# Side-chain changes in an antibody Fv designed against the sensor protein TorS

Target, TorS from Oceanospirillales (possibly a single domain of the protein): MEPVDFSVLDEFKELMGDEGEDEVRDLVALYLEDGPVQLEAMRSSLSSGDVETLKRAAHSFKSSCGNIGAIRLQGTCSELEQKAASGELGADCQTLITQAESSFAEVKAALGSYLAS

Starting Fv: VH: DVQLQESGPSLVKPSQTLSLTCSVTGDDDDFIFSSWIRKFPGNRLEYMGFVTFLGRTHYNPSLKSRISITRDTSKNQYYLDLNSVTTEDTATYYCANGLPAYWGQGTLVTVSA VL: DIVLTQSPATLSVTPGNSVSLSCRASQSISKKLHWYQQKSHESPRLLIKYMSELASGIPSRFSGSGSGTDFTLSINSVETEDFGMYFCQQLYTASLTFGGGTKLEIK

Structure prediction before any mutation:
């Protein structure tokens, strides 16, 4: 299954008309800037046992993924948010963060190809 | 699960600015578009405009000189300012997301001397 | 502006019968049309996305069809909870507009 559902970006581009290509490029740039920040927040907050920061970072990145169409990564962030909300900060959270980092790399590559086409 | 809630005054005097806040709560902050719509007496709906999560705005041309829609992502809120109101701006105001898929409950604003 | 003209303005129907509501656009809008229901004292509810996609939680007795400029909302076997206002809305341009509405009322 593809790392990004591009119908989300295509619909956004079409609605924005002549500005659509620039709006999509700006959206992607913001997303790619935000991703590393949120992933680092997840990793550091898990290491320190900071439940609230982990939950907030997972929630924020889940939202950003939805805006870009990164549905699989969005799902990973949703699972992580739920585990943080229940206080389950064990090995499962570390696995989910590792999966999110890997999925983000795939999303970044897919977005790069989308913009070049 | 998303909930949108309008807040602000229910009565505004002519020539003043109508200012409303939309507060968004729940598990669905992934909207590209944050919108304001109003319903006039007589059941006519008017799309007022939207702001994107990047802060770009698109306004109904009939309101363009009077309307401002802004957002504060840190508070999960966005705002409507409508300047120089008249009695013809009396309506139920809705905030909405998803162009729109999710609507607030609406707030009646009466413009009267 | 893209003008959406809904007809009829009022449609009276006996529960159990089927109805069709019309929305006509002043130019082709592809399939970029949503349908909403609004009952008295309630917020609008999305029924149909993009001409024909049933929104989540909406009964299958609702359906949408059309072509570029002419759009139809169909309600198969109208139920008593279906009475109220129905609006179409175009998403073809960022200057979004609504139709004037059709009131569905009991005959």
């Amino acid at each position: 299954m593809e790392p990004v559902d591009f119908s989300v970006l295509d619909e956004f581009k079409e609605l924005m008309g002549d500005e659509g290509e620039d709006e999509v490029r700006d959206l992607v740039a913001l997303y790619l800037e935000d991703g590393p920040v949120q992933l680092e927040a997840m990793r550091s907050s898990l290491s320190s046992g900071d439940v609230e920061t982990l939950k907030r970072a997972a929630h924020s990145f889940k939202s950003s993924c939805g805006n870009i169409g990164a549905i699989r990564l969005q799902g990973t962030c949703s699972e992580l948010e739920q585990k943080a909300a229940s206080g389950e900060l064990g090995a499962d959270c570390q696995t989910l963060i590792t999966q999110a980092e890997s999925s983000f790399a795939e999303v970044k590559a897919a977005l790069g190809s989308y913009l070049a086409s | 699960d998303v909930q949108l809630q309008e807040s602000g005054p229910s009565l505004v005097k002519p020539s003043q600015t109508l200012s409303l806040t939309c507060s968004v709560t729940g598990d669905d902050d992934d909207f590209i578009f944050s919108s304001w719509i109003r319903k006039f007496p007589g059941n006519r709906l008017e799309y007022m405009g939207f702001v994107t999560f990047l802060g770009r705005t698109h306004y109904n041309p009939s309101l363009k000189s009077r309307i401002s829609i802004t957002r504060d992502t840190s508070k999960n809120q966005y705002y409507l300012d409508l300047n120089s109101v008249t009695t013809e701006d009396t309506a139920t105001y809705y905030c909405a997301n998803g162009l729109p898929a999710y609507w607030g409950q609406g707030t009646l604003v009466t413009v009267s001397a | 502006d893209i003008v959406l003209t809904q007809s009829p303005a009022t449609l009276s129907v006996t529960p159990g019968n089927s109805v069709s509501l019309s929305c006509r656009a002043s130019q082709s809008i592809s399939k970029k049309l949503h349908w909403y229901q609004q009952k008295s004292h309630e917020s609008p509810r999305l029924l149909i996305k993009y001409m024909s996609e049933l929104a989540s939680g909406i009964p299958s007795r609702f359906s949408g069809s059309g072509s570029g400029t002419d759009f139809t909302l169909s309600i198969n076997s109208v139920e008593t909870e279906d009475f109220g206002m129905y609006f179409c809305q175009q998403l073809y341009t960022a200057s979004l507009t609504f139709g004037g509405g059709t009131k569905l009322e009991i005959k």

Heavy- and light-chain residues carry the prefixes H: and L:, and target residues have none. Numbering is sequential along each chain and follows no antibody scheme. All structures and effects were obtained by computation, and none was measured in the laboratory.

The site lay on helices and combined a hydrophobic patch (F12, L15, M16, L27, L30), acidic residues (E14, E23, D26) and a polar stretch (H59, K62, S63, N67). Each round changed the baseline, the best design up to that point, and was compared with it.

## The hydrophobic patch and its borders

Round 1 combined H:L54E with L:Y50F. The leucine had rested against D26, L27 and L30, while the tyrosine only grazed E11. Computed binding went down, and the changes were dropped. The variant could not be placed reliably on the target. A carboxylate beside an aspartate and two leucines was a plausible cause, although it was not tested alone.

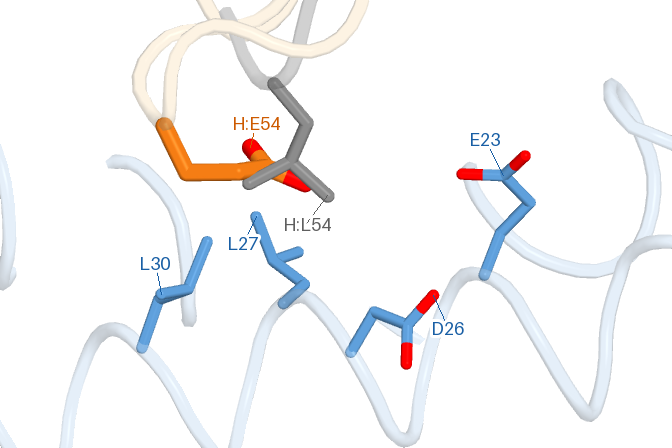
H:L54E near E23, D26, L27 and L30, with the old side chain gray, the new one orange and target residues blue, as in all close-ups. Only one of the repeated predictions is pictured each time, with dashes for its possible hydrogen bonds; a bond that most other predictions lack is treated as absent in the text.

In round 2, H:D30S and H:L99S replaced residues that lay against S63 and L15, respectively. The modelled interface was about as good as before, so the baseline stood. H:S30 brushed N67, and H:S99 formed a hydrogen bond with E11, which may have offset the lost packing.

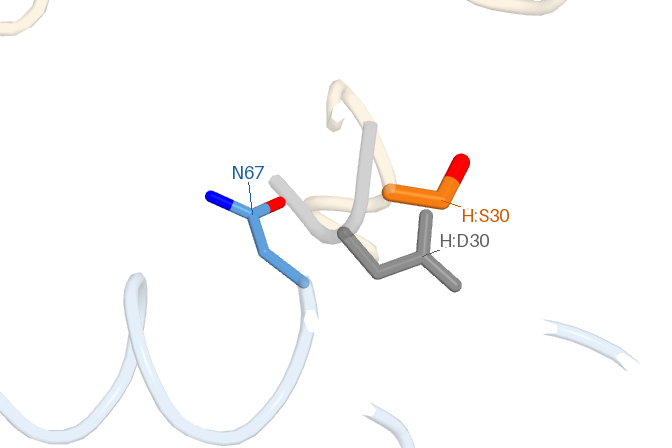
H:D30S beside N67, with the old binder laid onto the new pose.

Round 3 introduced H:F33W, at a ring touching F12 and L15, and L:K32R, at a lysine salt-bridged to E14. Computed binding held level, and neither change was kept. Both new residues retained the old partners, as might be expected when one aromatic ring or positive charge replaces another.

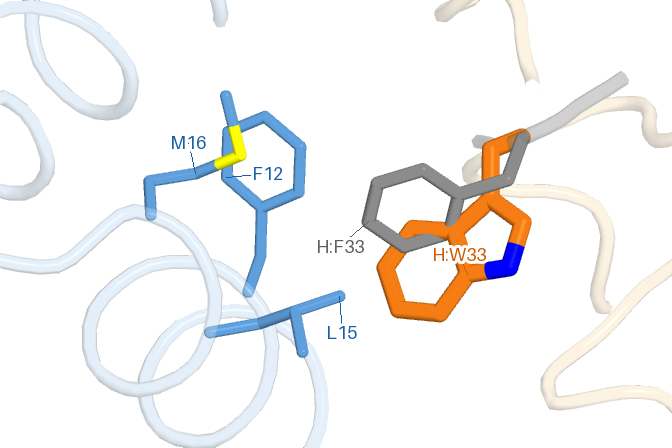
H:F33W with F12, L15 and M16.

## CDR-H1 and the polar stretch

Round 4 brought together H:G26T, H:D27Y and L:T93F. H:D27 had made a salt bridge with K62, whereas H:G26 and L:T93 had only glancing contact with H59 and L15, respectively. The modelled interface deteriorated, and the baseline was retained. No dependable pose emerged. Loss of the charge pair may have contributed, but so may the added bulk at any of these positions.

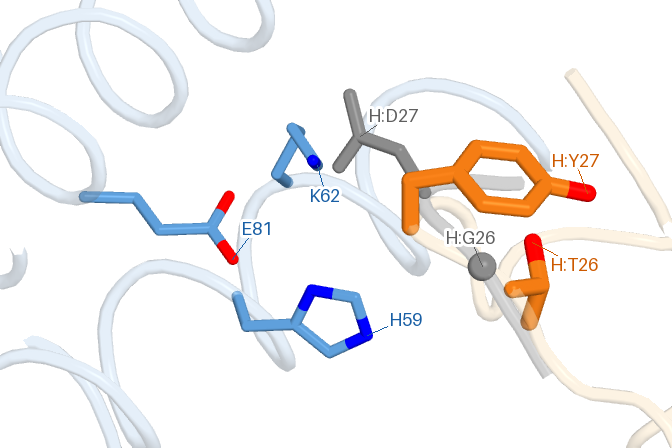
H:D27Y and H:G26T near H59, K62 and E81, laid onto the earlier design's pose.

The changes in round 5 were H:D29S, at an aspartate hydrogen-bonded to H59, and H:F31D, at a ring that just reached N67. They left computed binding essentially unchanged and were not adopted. H:S29 lightly touched S63 and N67, and H:D31 remained at the fringe of N67. The bond to H59 thus appeared dispensable.

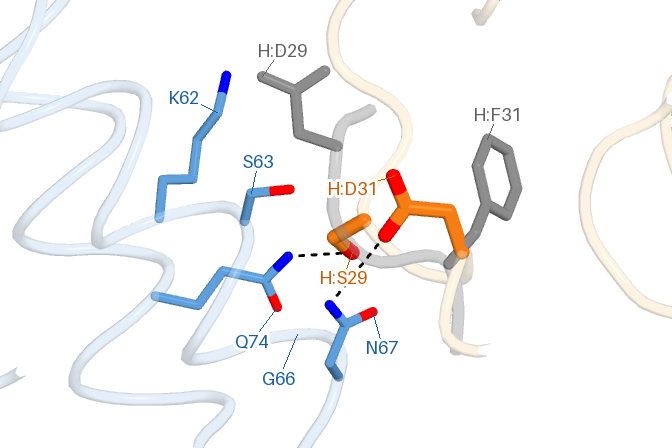
H:D29S and H:F31D with K62, S63, G66, N67 and Q74, the old binder laid onto the new pose.

Round 6 paired H:G26S with H:D29G, altering both the glycine that skimmed H59 and the aspartate bonded to it. The modelled interface neither improved nor deteriorated, and the baseline stayed. H:S26 had no lasting partner and H:G29 scarcely reached S63, again suggesting that little depended on H59.

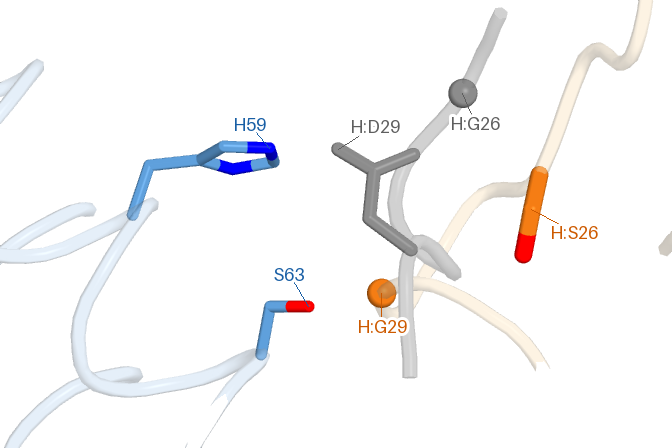
H:D29G and H:G26S near H59 and S63.

In round 7, H:D29A removed the same hydrogen-bonding group, and H:F33Q replaced the ring lying on F12 and L15. Computed binding fell, and the pair was discarded. The complex was too uncertain for contacts to be assigned. Since serine and glycine had been tolerated in place of H:D29, and tryptophan in place of H:F33, loss of the aromatic ring was the likelier cause.

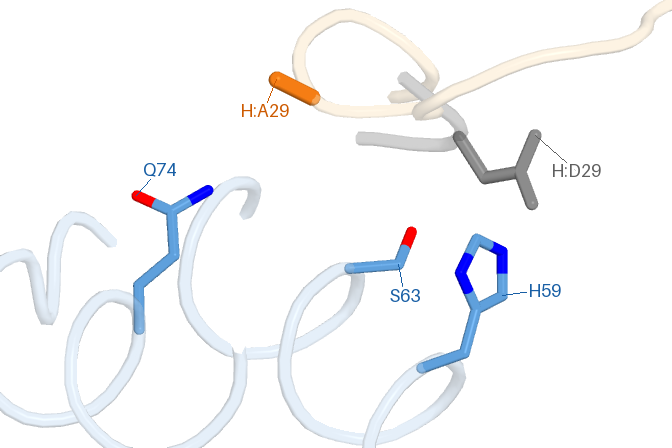
H:D29A near H59, S63 and Q74, laid onto the earlier design's pose.

Round 8 tested H:G26N, at the edge of H59, with H:I32L, where isoleucine had contacted F12 and N67. There was no appreciable shift in computed binding, and the starting design remained the baseline. H:N26 found no stable contact. H:L32 kept both partners and added V8 and a backbone hydrogen bond to N67, while H:F53 reached S64. Additional contacts evidently did not guarantee a predicted gain.

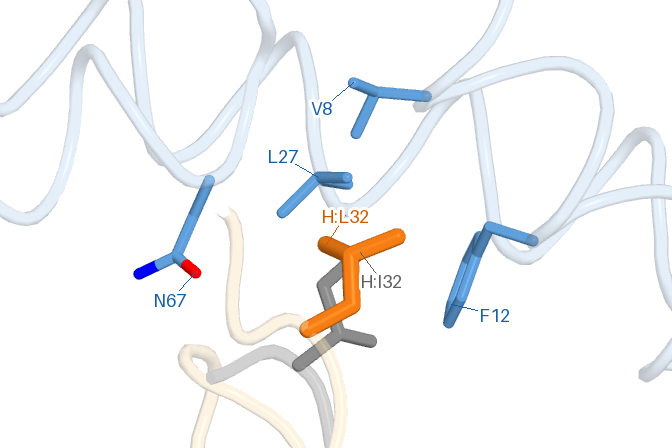
H:I32L among V8, F12, L27 and N67.

## CDR-H2, its neighbours and the light-chain loops

Round 9 comprised H:I32M, H:T52V and H:R56L. The isoleucine had lain against F12 and N67, the threonine had grazed F12, and the arginine had rested on E23 and formed salt bridges with E23 and D26. The modelled interface improved greatly, and this variant became the baseline.

H:M32 contacted V8 and F12 and made a backbone hydrogen bond to N67. H:V52 met F12 and L27, and H:L56 covered D26, L27 and L30. Nearby, H:L54 left D26 and gained Y31 and D34, and H:F53 reached S64. Burial of the hydrophobic patch probably outweighed the salt bridges, which often contribute little when exposed to water, but no single change could be credited.

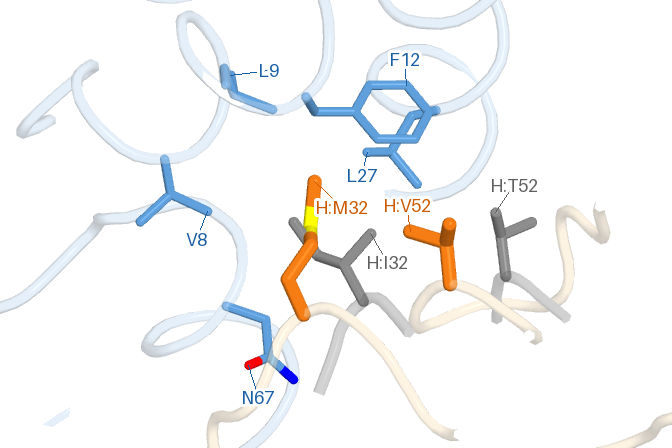
H:I32M and H:T52V with V8, L9, F12, L27 and N67.

Round 10 made one change, L:M51A, at a residue with no persistent target contact. Computed binding stayed where it was, and methionine was retained. The alanine was equally detached, consistent with a position outside the interface.

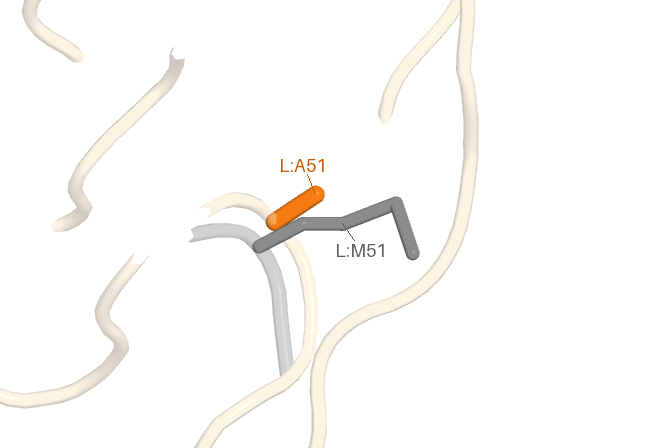
L:M51A, with no target residue close enough to be drawn.

In round 11, H:L54V shortened the side chain that now spanned L30, Y31 and D34. The modelled interface deteriorated, so leucine was kept. Valine reached only L30, and H:V52 lost its contact with L27. The extra length of leucine was apparently needed to fill this part of the surface.

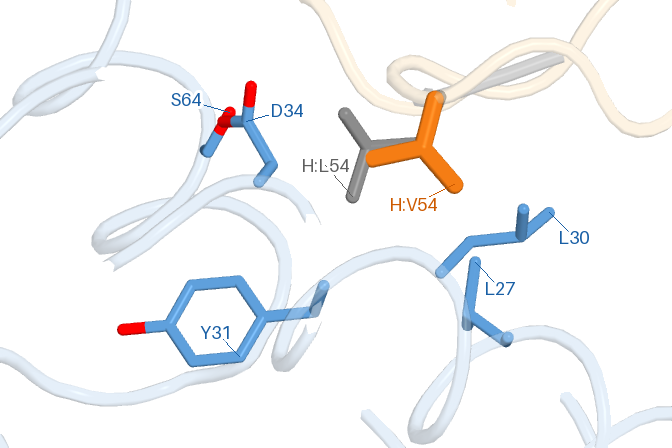
H:L54V with L27, L30, Y31, D34 and S64.

Round 12 applied the same shortening in the light chain, L:L96V, where leucine had made marginal contact with L15. Computed binding went up, and the change was carried forward. The valine itself had no steady partner. H:F53 gained S60 and a backbone hydrogen bond to N67, and H:L54 gained S64. Meanwhile H:M32 lost its bond to N67, and H:F33 and H:V52 lost F12. The Fv may have settled differently on the helices, but contacts at the changed position did not explain the gain.

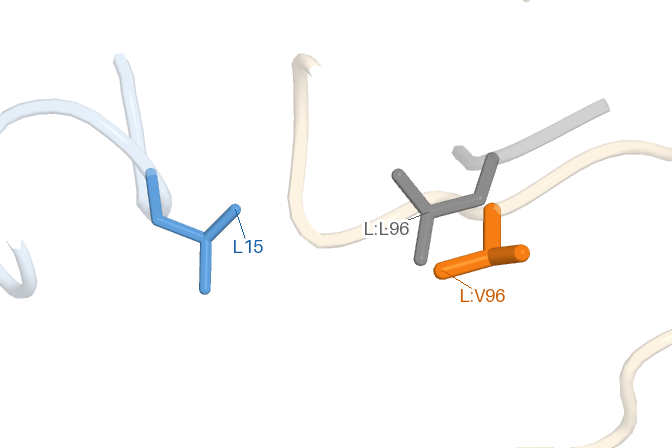
L:L96V near L15.

Round 13 combined H:F31L, H:V52E and H:L56R. In the baseline, H:F31 brushed N67, H:V52 sat against it, and H:L56 lay on F12, L27 and L30. Computed binding dropped sharply, and all three were rejected. No trustworthy pose was obtained. Charges at two hydrophobic contact positions would probably be costly to bury, a reading consistent with round 9.

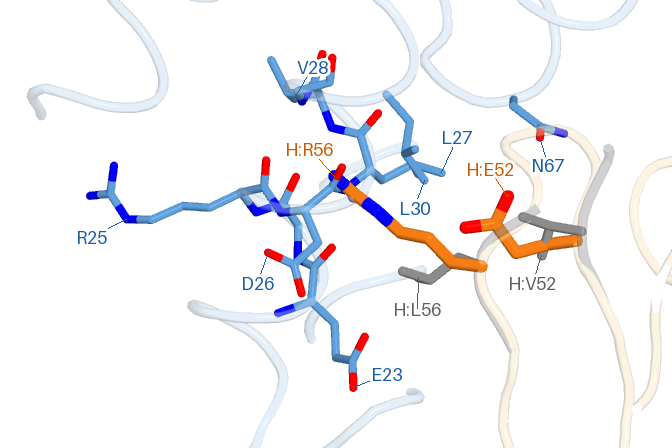
H:L56R and H:V52E near E23 through L30 and N67, laid onto the earlier design's pose.

Round 14 examined H:D29N and H:F53Y. The aspartate by then formed a salt bridge with K62, and the phenylalanine lay across S60, S63 and S64 with a backbone hydrogen bond to N67. The modelled interface was comparable, leaving the baseline in place. H:N29 had no regular partner. H:Y53 kept S60, S63 and the backbone bond and added a hydrogen bond to S60, so gains and losses may have cancelled.

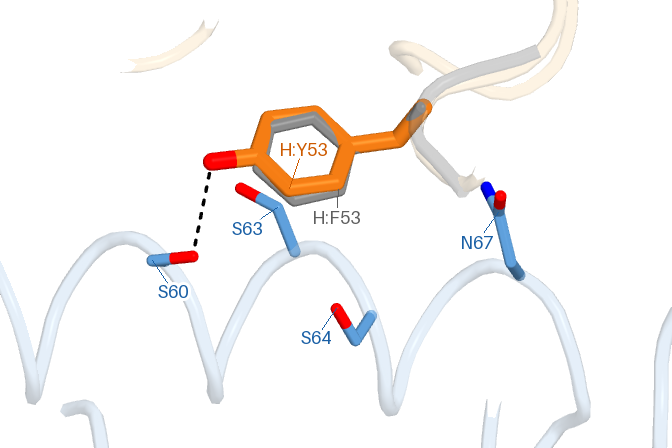
H:F53Y with S60, S63, S64 and N67.

In round 15, H:V52T altered the valine on N67, H:L56P the leucine on F12, L27 and L30, and L:L91F the leucine on L15. A large deterioration of the modelled interface followed, and the set was abandoned. H:T52 contacted F12 and L:F91 retained L15, but H:P56 reached only L30. H:F53 lost S60 and S63, H:M32 gained L27 and a backbone bond to N67, and the K62 salt bridge passed from H:D29 to H:D27. Proline may have both reduced hydrophobic cover and distorted the loop, though its effect was not isolated.

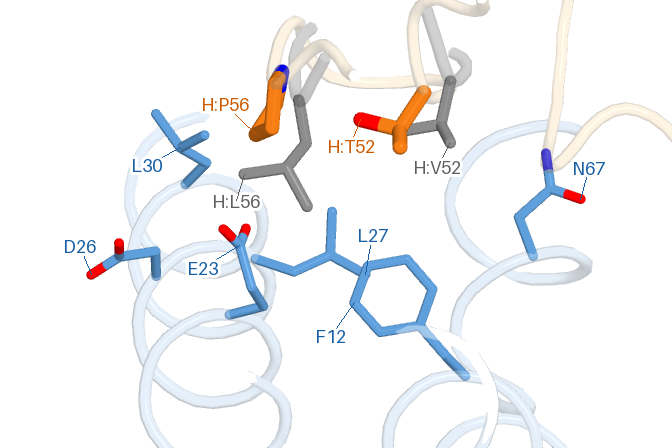
H:L56P and H:V52T with F12, E23, D26, L27, L30 and N67.

Round 16 joined H:D28S, H:F53M and L:A94V. H:D28 had skimmed H59, H:F53 had covered S60, S63 and S64 and bonded to N67, and L:A94 had touched L15 and shared a backbone-to-backbone hydrogen bond with it. Computed binding went down steeply, and the baseline was unchanged.

H:S28 made no stable contact, and H:M53 kept only S63. L:V94 preserved its backbone bond but leaned on M16. H:F33 regained F12, whereas H:L54 lost its packing and backbone bond with N67, and H:D29 lost K62. Given the tolerance of tyrosine, the small serines may have suited a flat ring better than a flexible chain, although the other changes could have contributed.

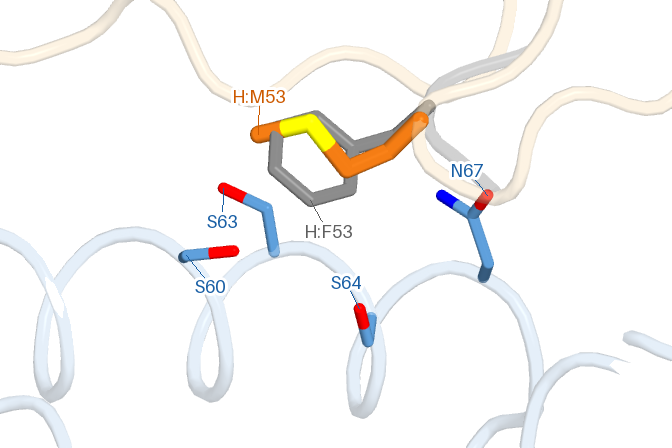
H:F53M with S60, S63, S64 and N67.

## The flanks at L15, M16 and K62

Round 17 coupled H:F31D, at the ring bordering N67, with H:H58F, at a histidine resting on M16. The modelled interface improved, and both changes entered the baseline. H:D31 only grazed S63, and H:F58 remained on M16, so the contacts revealed little. A nonpolar ring plausibly suited methionine better. H:F31D had appeared in round 5 without benefit, but in a different background, so its share was unresolved.

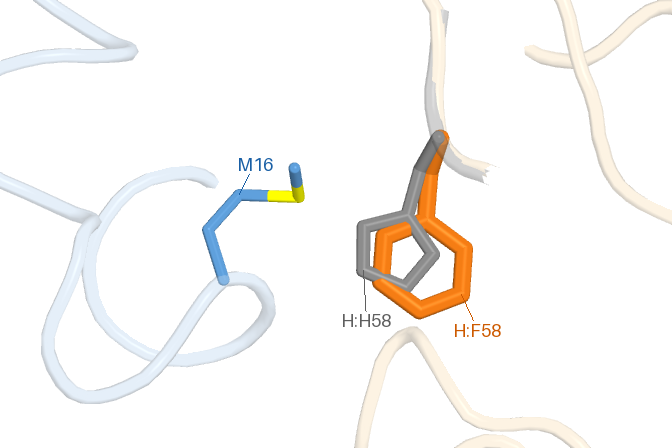
H:H58F beside M16.

In round 18, H:D29S replaced the aspartate paired with K62, and L:L91D replaced a leucine lying on L15. Computed binding rose, and both were adopted. H:S29 sat against K62 and made a backbone hydrogen bond to Q74, while H:D27 took over the salt bridge. L:D91 kept only faint contact with L15. The rearranged polar contacts may have supplied the gain, but the two changes were not separated.

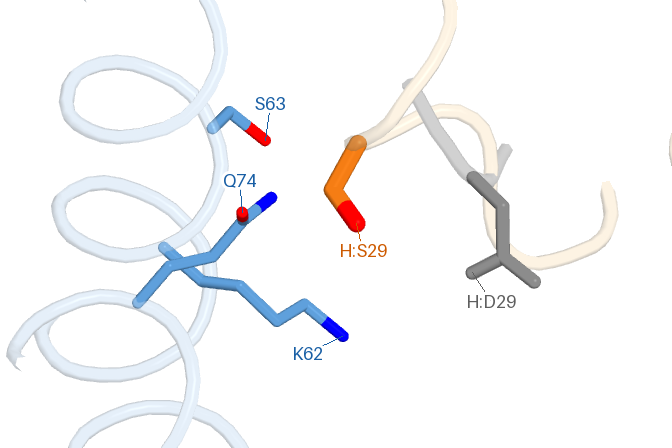
H:D29S with K62, S63 and Q74.

## The interface as a whole

The best design was that of round 18: VH: DVQLQESGPSLVKPSQTLSLTCSVTGDDSDDMFSSWIRKFPGNRLEYMGFVVFLGLTFYNPSLKSRISITRDTSKNQYYLDLNSVTTEDTATYYCANGLPAYWGQGTLVTVSA VL: DIVLTQSPATLSVTPGNSVSLSCRASQSISKKLHWYQQKSHESPRLLIKYMSELASGIPSRFSGSGSGTDFTLSINSVETEDFGMYFCQQDYTASVTFGGGTKLEIK

It carried H:D29S, H:F31D, H:I32M, H:T52V, H:R56L, H:H58F, L:L91D and L:L96V. Its computed binding was far above that of the starting Fv, and its interface was predicted with confidence.

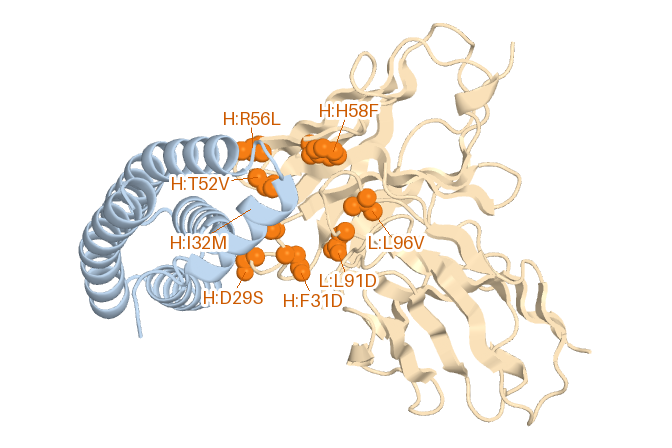
The whole final complex, with the target pale blue, the binder pale orange and side chains that differ from the start as orange spheres.

The predictions favored a mainly hydrophobic surface centred on CDR-H2. H:L54 supplied a long aliphatic side chain reaching L27, L30, Y31, D34, S64 and N67, with H:L56 on E23, D26 and L27 and H:V52 on N67. An aromatic ring at H:53, phenylalanine or tyrosine, suited the serines around S63. Nonpolar side chains at H:M32, H:F33, H:F50 and H:F58 covered F12, L15 and M16, and the small L:A94 held L15 through packing and a backbone bond. On the polar side, the favored arrangement had an acid at H:27 facing K62, hydrogen bonds from H:S29 and H:D30 to Q74, and backbone bonds linking H:F53 and H:L54 to N67.

The predictions disfavored shortening H:L54. Less directly, because these changes came in combinations, they also argued against glutamate at H:52 or H:54, arginine or proline at H:56, loss of the ring at H:33 or H:53, and tyrosine in place of H:D27.